# Shaping a nanobody against a DUF503 protein

The target is a DUF503 domain-containing protein from an Acidobacteriota bacterium, possibly one domain of the full chain. Its site combines a helical surface with neighboring strands. All structures and binding outcomes here come from computer prediction, not measurement.

Target sequence: MRSRVVTFSFRTDVSGERQDQILNEIAGWKQIEGASHLNRDAKLGLLQRLCYAYVSHDADTDDVVRRLNEFPEIETASEPPRRHL

Starting nanobody: QVQLVETGGGLVQAGGSLRLSCVASGGTFSDLNMGWFRQAPGKERDFVAGIDGSSGSTYYQDSVKGRFTISRDNAKNTVYLQMNSLKPEDTAVYYCKAYSTNFDPDVGPISVWGRGTLVTVSS

This is the structural model for those sequences.
């Protein structure tokens, strides 16, 4: 498995239920193997809203980042530095 | 490797009901997130309903809330989609997906699709 992962965060005004609905939606993208909160139980709100998605081996990571940033509920999406995943 | 097989599709009149089943085999099922997705002709595959592997929480696309119910039976390695009050707009191939609840870099992600089952809702 490649270490091709994107990270993204939800805006503070997005409910946990809506966050999970969106994670379920993007889990159906052909470009995505799976997506989840990094640490749903985090005490810091910023960390609680932080998510990751595994990008499929043959998919274009830049396209996934662009698609994620199209959600109004997502504050930011980006490819992290490779050495940390 | 986990394999998924959907059954229960068919032709039904508007207002009718169908129950889809997705049976998993070839691996551990109980911790996987499970979801139903559908693809109408000429459209992308859209989320319908999901059930979280660890919490059992359920999630629905707005257009199916109150009409569709997802459930799972871990003893039978099966996920169900009960579809009530069906509309012609629900016509699609319905797919089941399983994917891991927890990312484990040593194991890698699990991501498996079923082959699909056709649901046709006539006026």
């Amino acid at each position: 498995m490649r270490s091709r992962v994107v990270t993204f965060s939800f805006r503070t005004d997005v409910s946990g239920e809506r966050q999970d609905q969106i994670l379920n939606e993007i889990a159906g993208w052909k470009q995505i193997e799976g997506a989840s909160h990094l640490n749903r139980d985090a005490k810091l709100g910023l960390l609680q809203r932080l998510c990751y998605a595994y990008v499929s081996h043959d998919a274009d990571t830049d396209d996934v980042v662009r698609r994620l940033n199209e959600f109004p509920e997502i504050e930011t999406a980006s490819e992290p530095p490779r050495r940390h995943l | 490797q986990v394999q998924l097989v959907e059954t229960g599709g068919g032709l039904v009149q508007a207002g009718g009901s169908l129950r889809l089943s997705c049976v998993a085999s070839g691996g551990t099922f109980s911790d996987l997130n499970m979801g139903w997705f559908r693809q109408a002709p000429g459209k992308e595959r859209d989320f319908v309903a999901g059930i979280d592997g660890s919490s059992g929480s359920t999630y629905y696309q707005d257009s199916v809330k109150g009409r569709f119910t997802i459930s799972r039976d871990n003893a039978k390695n099966t996920v169900y989609l009960q579809m009530n009050s069906l509309k012609p707009e629900d016509t699609a191939v319905y797919y089941c997906k399983a994917y891991s609840t927890n990312f484990d870099p040593d194991v890698g992600p699990i991501s498996v699709w079923g082959r699909g089952t056709l649901v046709t809702v006539s006026s």

Numbering runs sequentially along each chain, without an antibody scheme. Initially, the binder's Phe37, Phe47, Tyr59, Lys97, Tyr99 and Trp113 face the target helix around Asp20 to Gly28. Its third binding loop, CDR3, also reaches the target's strands at Glu33, Tyr52 and Tyr54. Each mutant is built from, and compared with, the best binder so far, called the working design.

## Aromatic residues of CDR2 and CDR3

What happens when Tyr59→Phe/Tyr99→Phe removes two hydroxyls? The mutant is computed to be about neutral and is not kept. Hydrogen bonds to target Asp20 and Asn24 disappear, but Phe59 still lies against target Asp20, and Phe99 against Ala27 and now Gly34. The rings probably matter more than their hydroxyls.

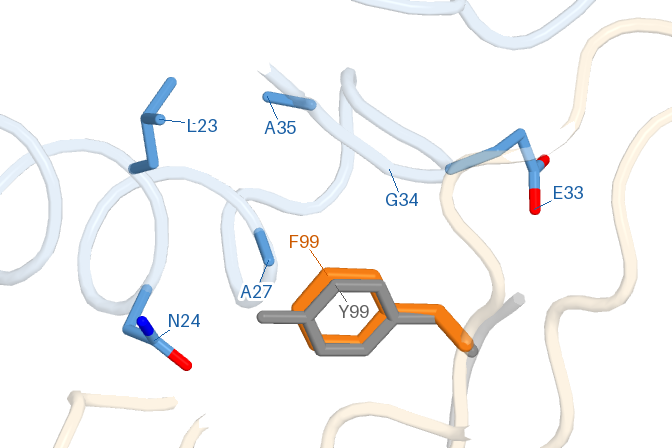
Tyr99→Phe near target Asn24, Ala27 and Gly34, with the old side chain gray, the new one orange and target residues blue. In every panel, a dashed line is a polar contact in that particular model; a bond that most other predictions lack is treated as absent in the text.

How does Phe103→Leu/Pro109→Asp fare in CDR3? It is expected to hurt, and yields no reliable complex. Phe103 rests on target Tyr52 and Tyr54, and Pro109 on Glu33 and Tyr54. Losing an aromatic ring could be costly, as could placing aspartate beside an acidic target residue.

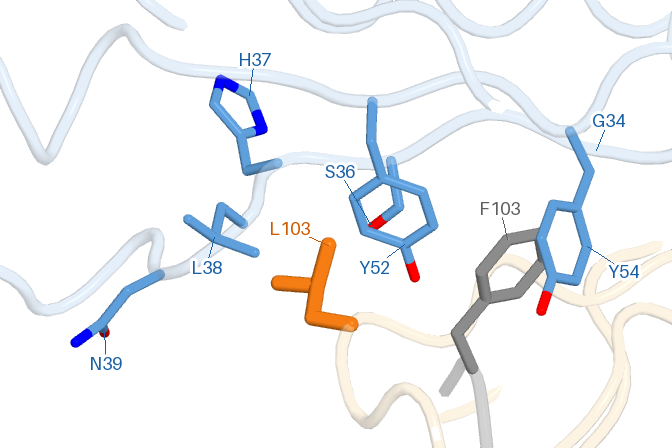
Phe103→Leu overlaid on the earlier pose, near target Tyr52 and Tyr54.

And two acids, Asn102→Asp/Phe103→Glu? This pair is computed to be unfavorable, again with uncertain placement. Asn102 only grazes target Tyr52, so the likelier problem is a charge replacing the ring against the target tyrosines, though the substitutions are not separated.

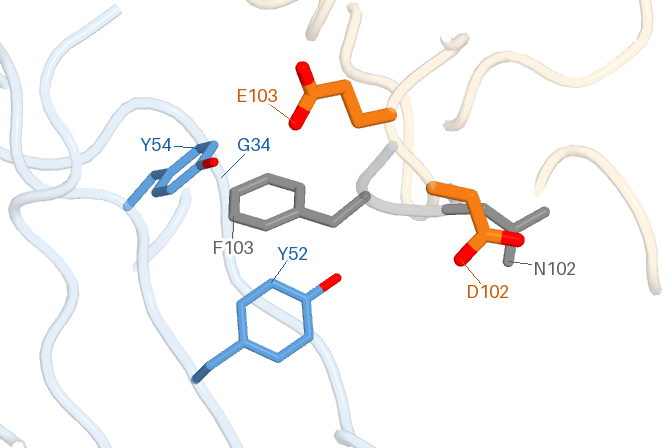
Asn102→Asp/Phe103→Glu overlaid on the earlier pose, near target Tyr52 and Tyr54.

What does Phe103→Tyr/Asp104→Pro do? It is expected to help and becomes the working design. Residue 103 keeps its backbone hydrogen bond to target Tyr52 but loses its packing. Where Asp104 had no stable partner, the Pro104 backbone bonds to target Tyr54, and binder Tyr59 gains contact with target Gln21. Proline may steady the loop, but credit belongs to the pair.

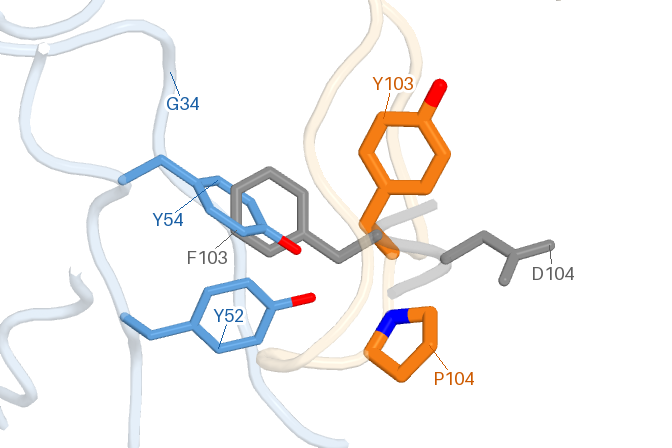
Phe103→Tyr/Asp104→Pro beside target Gly34, Tyr52 and Tyr54.

How is the larger ring of Tyr99→Trp received? It is expected to hurt greatly, and the model cannot place the binder with confidence. Tyr99 hydrogen-bonds to target Asn24 and sits against Ala27. Since phenylalanine was tolerated, bulk against the helix is a likelier cause than the missing hydroxyl.

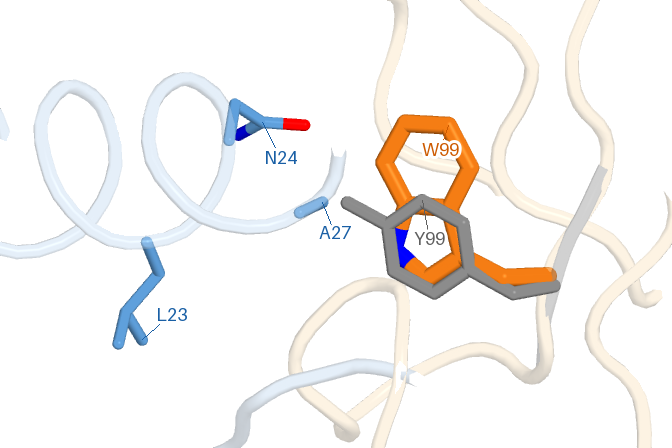
Tyr99→Trp overlaid on the earlier pose, near target Leu23, Asn24 and Ala27.

## The flanks of CDR3 and neighboring loops

What follows from Pro105→Leu/Ser111→Asn? The mutant is computed to be favorable and is carried forward. Pro105 touched only target Tyr52, whereas Leu105 reaches Val5, Tyr52 and Tyr54 and bonds to both tyrosines through its backbone. Asn111 retains serine's hydrogen bond to the target Glu33 backbone, with less packing. Binder Asn33 also gains a bond to target Asn24, and Pro109 meets target Gly34. Broader hydrophobic coverage plausibly contributes.

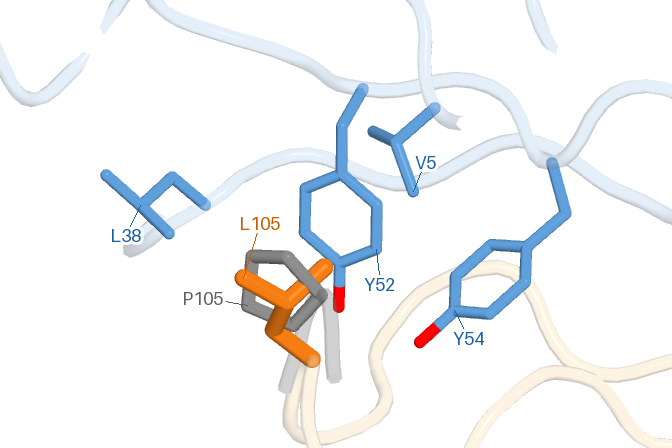
Pro105→Leu among target Val5, Leu38, Tyr52 and Tyr54.

Where does Tyr99→Arg/Thr101→Ser/Asn102→Leu lead? It is computed to be strongly unfavorable, leaving no dependable pose. Thr101 bonds through its backbone to target Ser36, which Asn102 merely brushes. Serine could in principle keep that bond, so suspicion falls on the flexible, charged arginine replacing a ring against target Asn24 and Ala27.

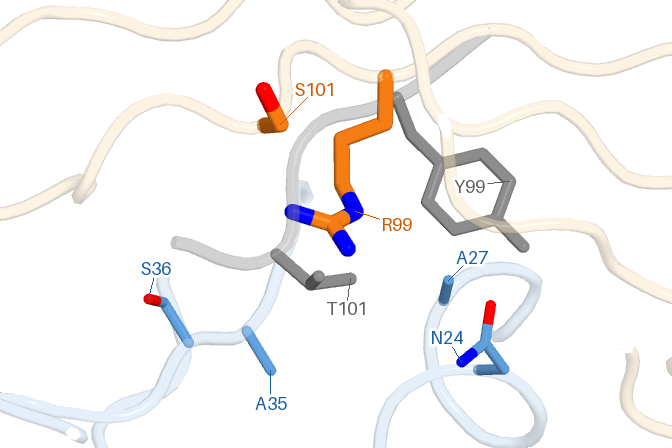
Tyr99→Arg/Thr101→Ser overlaid on the earlier pose, near target Asn24, Ala27 and Ser36.

What about Asn33→Tyr/Thr101→Ile/Pro104→Leu, spanning CDR1 and CDR3? This mutant is expected to hurt badly, and its placement is unresolved. It enlarges the residue bonded to target Asn24, removes a hydroxyl near target Ser36 and replaces a proline now only lightly touching the target tyrosines. Crowding or a looser loop could be responsible.

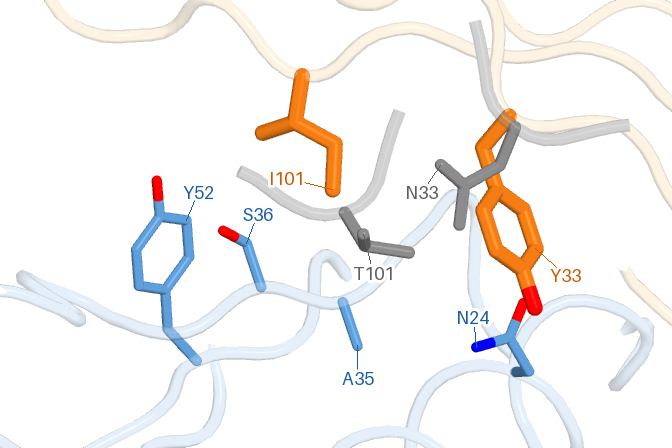
Asn33→Tyr/Thr101→Ile overlaid on the earlier pose, near target Asn24, Ala35 and Ser36.

How does the loop respond to Gly108→Ala/Pro109→Gln? The result is computed to be very unfavorable, without a trustworthy complex. Gly108 hardly meets the target, but Pro109 covers target Glu33, Gly34 and Tyr54. Glutamine may lack the compact, rigid shape that this patch suits.

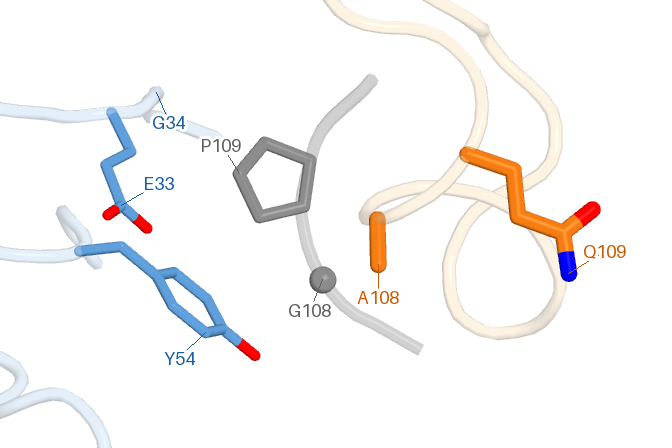
Gly108→Ala/Pro109→Gln overlaid on the earlier pose, near target Glu33, Gly34 and Tyr54.

What is the effect of Tyr59→His/Thr101→Tyr/Pro109→Leu? It is expected to hurt severely, and no convincing pose emerges. The mutant alters the CDR2 ring lying across target Asp20, Gln21 and Asn24, adds bulk near target Ser36 and replaces the proline on the strands. Any of these could be responsible.

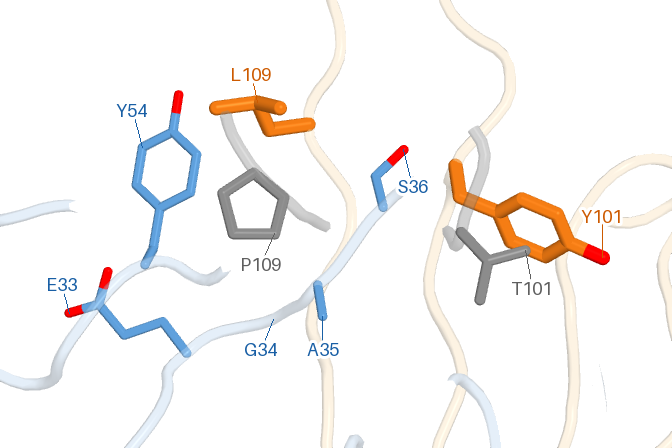
Thr101→Tyr/Pro109→Leu overlaid on the earlier pose, near target Glu33, Ser36 and Tyr54.

What does Thr101→Asn do alone? It is computed to be unfavorable. Asn101 keeps the backbone bond to target Ser36, adds another to the His37 backbone and touches Leu23. Binder Tyr59 reaches target Glu17, while binder Asn33 loses its bond to target Asn24. That loss may matter, but the contacts do not clearly explain the result.

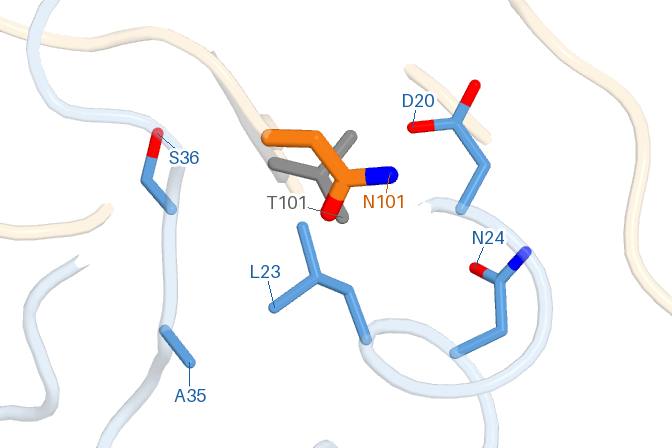
Thr101→Asn near target Leu23, Asn24 and Ser36.

## The middle of CDR3 and its surroundings

How does Tyr103→Phe/Asp106→Gly/Gly108→Arg compare? It is expected to help and replaces the working design. Tyr103 by now lies across target Ala35, Ser36, Tyr52 and Tyr54. Phenylalanine gives up a hydrogen bond to Ala35 but extends that packing to Gly34.

Positions 106 and 108 previously just skimmed target Tyr54. Now the Gly106 backbone bonds to it, while Arg108 hydrogen-bonds to target Ser3 and forms a salt bridge with Glu33. Binder Thr101 and Leu105 lose backbone bonds to target Ser36 and Tyr54, respectively. Exchanging an acid for a base near Glu33 may help, though no substitution is isolated.

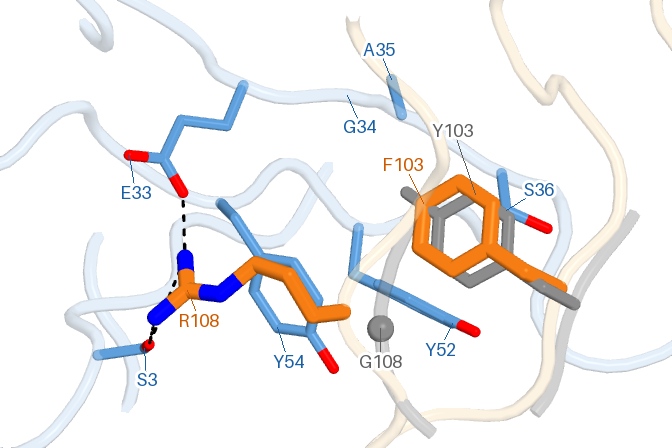
Tyr103→Phe/Gly108→Arg near target Ser3, Glu33, Tyr52 and Tyr54.

What comes of Val107→Thr, a polar residue of similar shape? It is computed to be favorable and is adopted. Valine scarcely reached target Tyr54, while Thr107 bonds to it through the backbone, and binder Thr101 regains its bond to target Ser36. Since both are backbone bonds, the hydroxyl probably acts indirectly, through loop shape or solvent exposure.

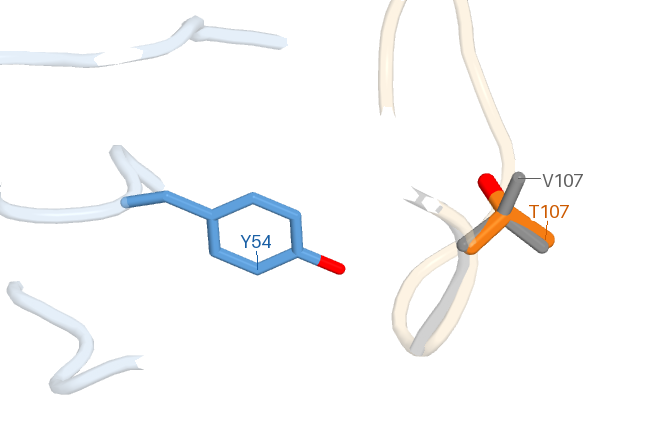
Val107→Thr beside target Tyr54.

And Gly50→Arg/Tyr99→Ile/Phe103→Tyr? The combination is expected to hurt greatly, and the binding arrangement becomes uncertain. Tyrosine served at 103 in earlier working designs. More plausible causes are a long arginine where CDR2's Gly50 just touches target Asn24, or losing the ring against that same helix.

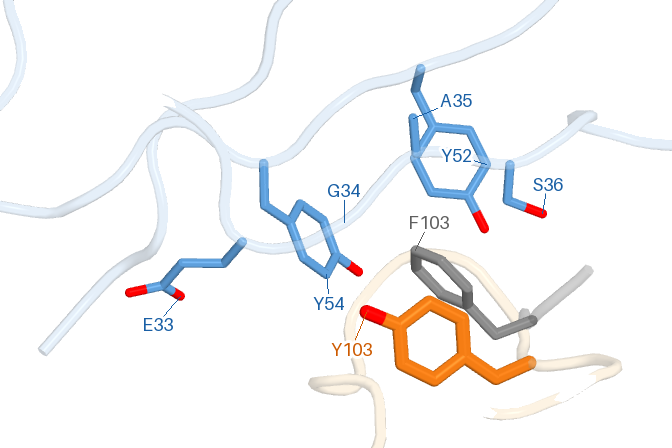
Phe103→Tyr overlaid on the earlier pose, near target Ala35, Ser36, Tyr52 and Tyr54.

What happens with Asn102→Tyr/Phe103→Ile? This mutant is computed to be unfavorable. Tyr102 finds target Arg40, and binder Pro109 gains contact with target Glu33. Ile103 preserves the backbone bonds but no longer packs against target Tyr52, while binder Thr101 and Leu105 lose packing with target Leu23 and Tyr54. The shorter isoleucine may cover the strands less well.

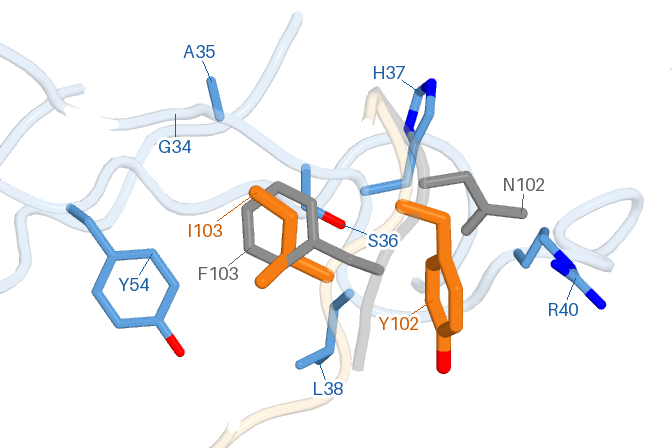
Asn102→Tyr/Phe103→Ile near target Ser36, Arg40 and Tyr54.

How does Leu105→Arg/Arg108→Gly/Pro109→Phe turn out? It is expected to hurt heavily, with no well-defined complex. Arg108 has no persistent target contact in the working design by now, so its removal seems less important than putting a charge at 105, against the target tyrosines, or replacing Pro109 beside target Tyr54.

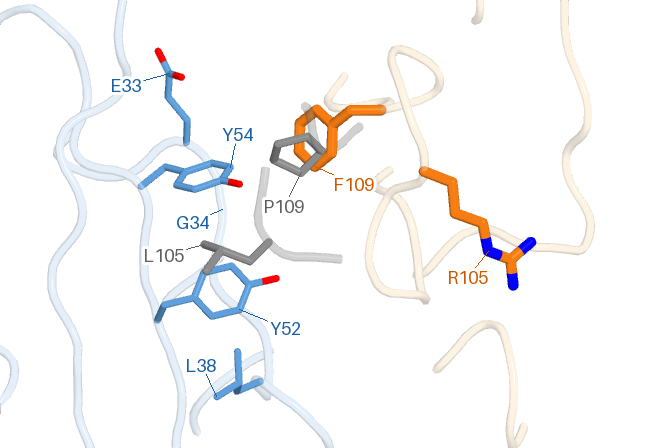
Leu105→Arg/Pro109→Phe overlaid on the earlier pose, near target Glu33, Tyr52 and Tyr54.

## The base of CDR3

What does the single substitution Lys97→Gln do? It is computed to be strongly unfavorable, and the pose becomes unreliable. Lys97 hydrogen-bonds to the backbone of target Ala27, near the helix end where exposed carbonyls welcome a positive charge. The shorter, neutral glutamine probably cannot reproduce that anchor.

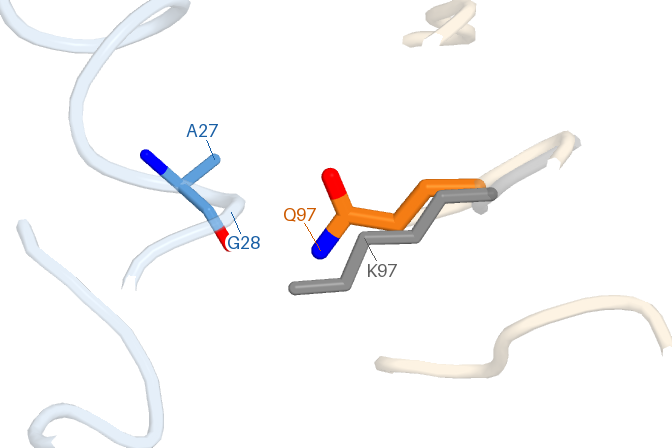
Lys97→Gln overlaid on the earlier pose, near target Ala27 and Gly28.

## The whole interface

The best design carries Asp104→Pro/Pro105→Leu/Asp106→Gly/Val107→Thr/Gly108→Arg/Ser111→Asn, with position 103 back at phenylalanine. It is predicted to bind far better than the start, with a confidently modelled interface.

Final nanobody: QVQLVETGGGLVQAGGSLRLSCVASGGTFSDLNMGWFRQAPGKERDFVAGIDGSSGSTYYQDSVKGRFTISRDNAKNTVYLQMNSLKPEDTAVYYCKAYSTNFPLGTRPINVWGRGTLVTVSS

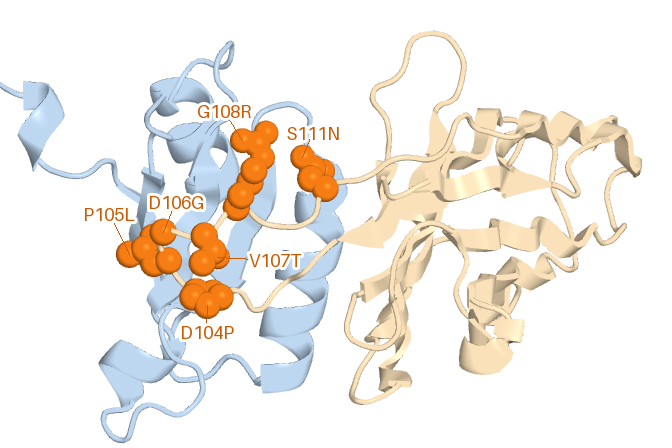
The final complex, with the target pale blue, the binder pale orange and side chains differing from the start as orange spheres.

Against the target helix, the predictions favor lysine at binder position 97, a tyrosine-sized ring at 99 and threonine at 101. Binder Asn33, Phe37, Phe47, Tyr59 and Trp113 complete this surface, and Glu44 pairs with target Arg67, although none of these is tested alone.

Against the strands, they favor an aromatic ring at 103, hydrophobic leucine at 105, threonine at 107 and proline at 109. Backbone hydrogen bonds from residues 103 to 107 hold target Tyr52 and Tyr54, while Asn111 bonds to the target Glu33 backbone. Arg108 remains, but its salt bridge does not persist.

The predictions argue against glutamine at 97, tryptophan at 99 and asparagine at 101. Less directly, because the evidence comes from combined substitutions, they also discourage nonaromatic residues at 99 or 103, a charge at 105 and any replacement of Pro109.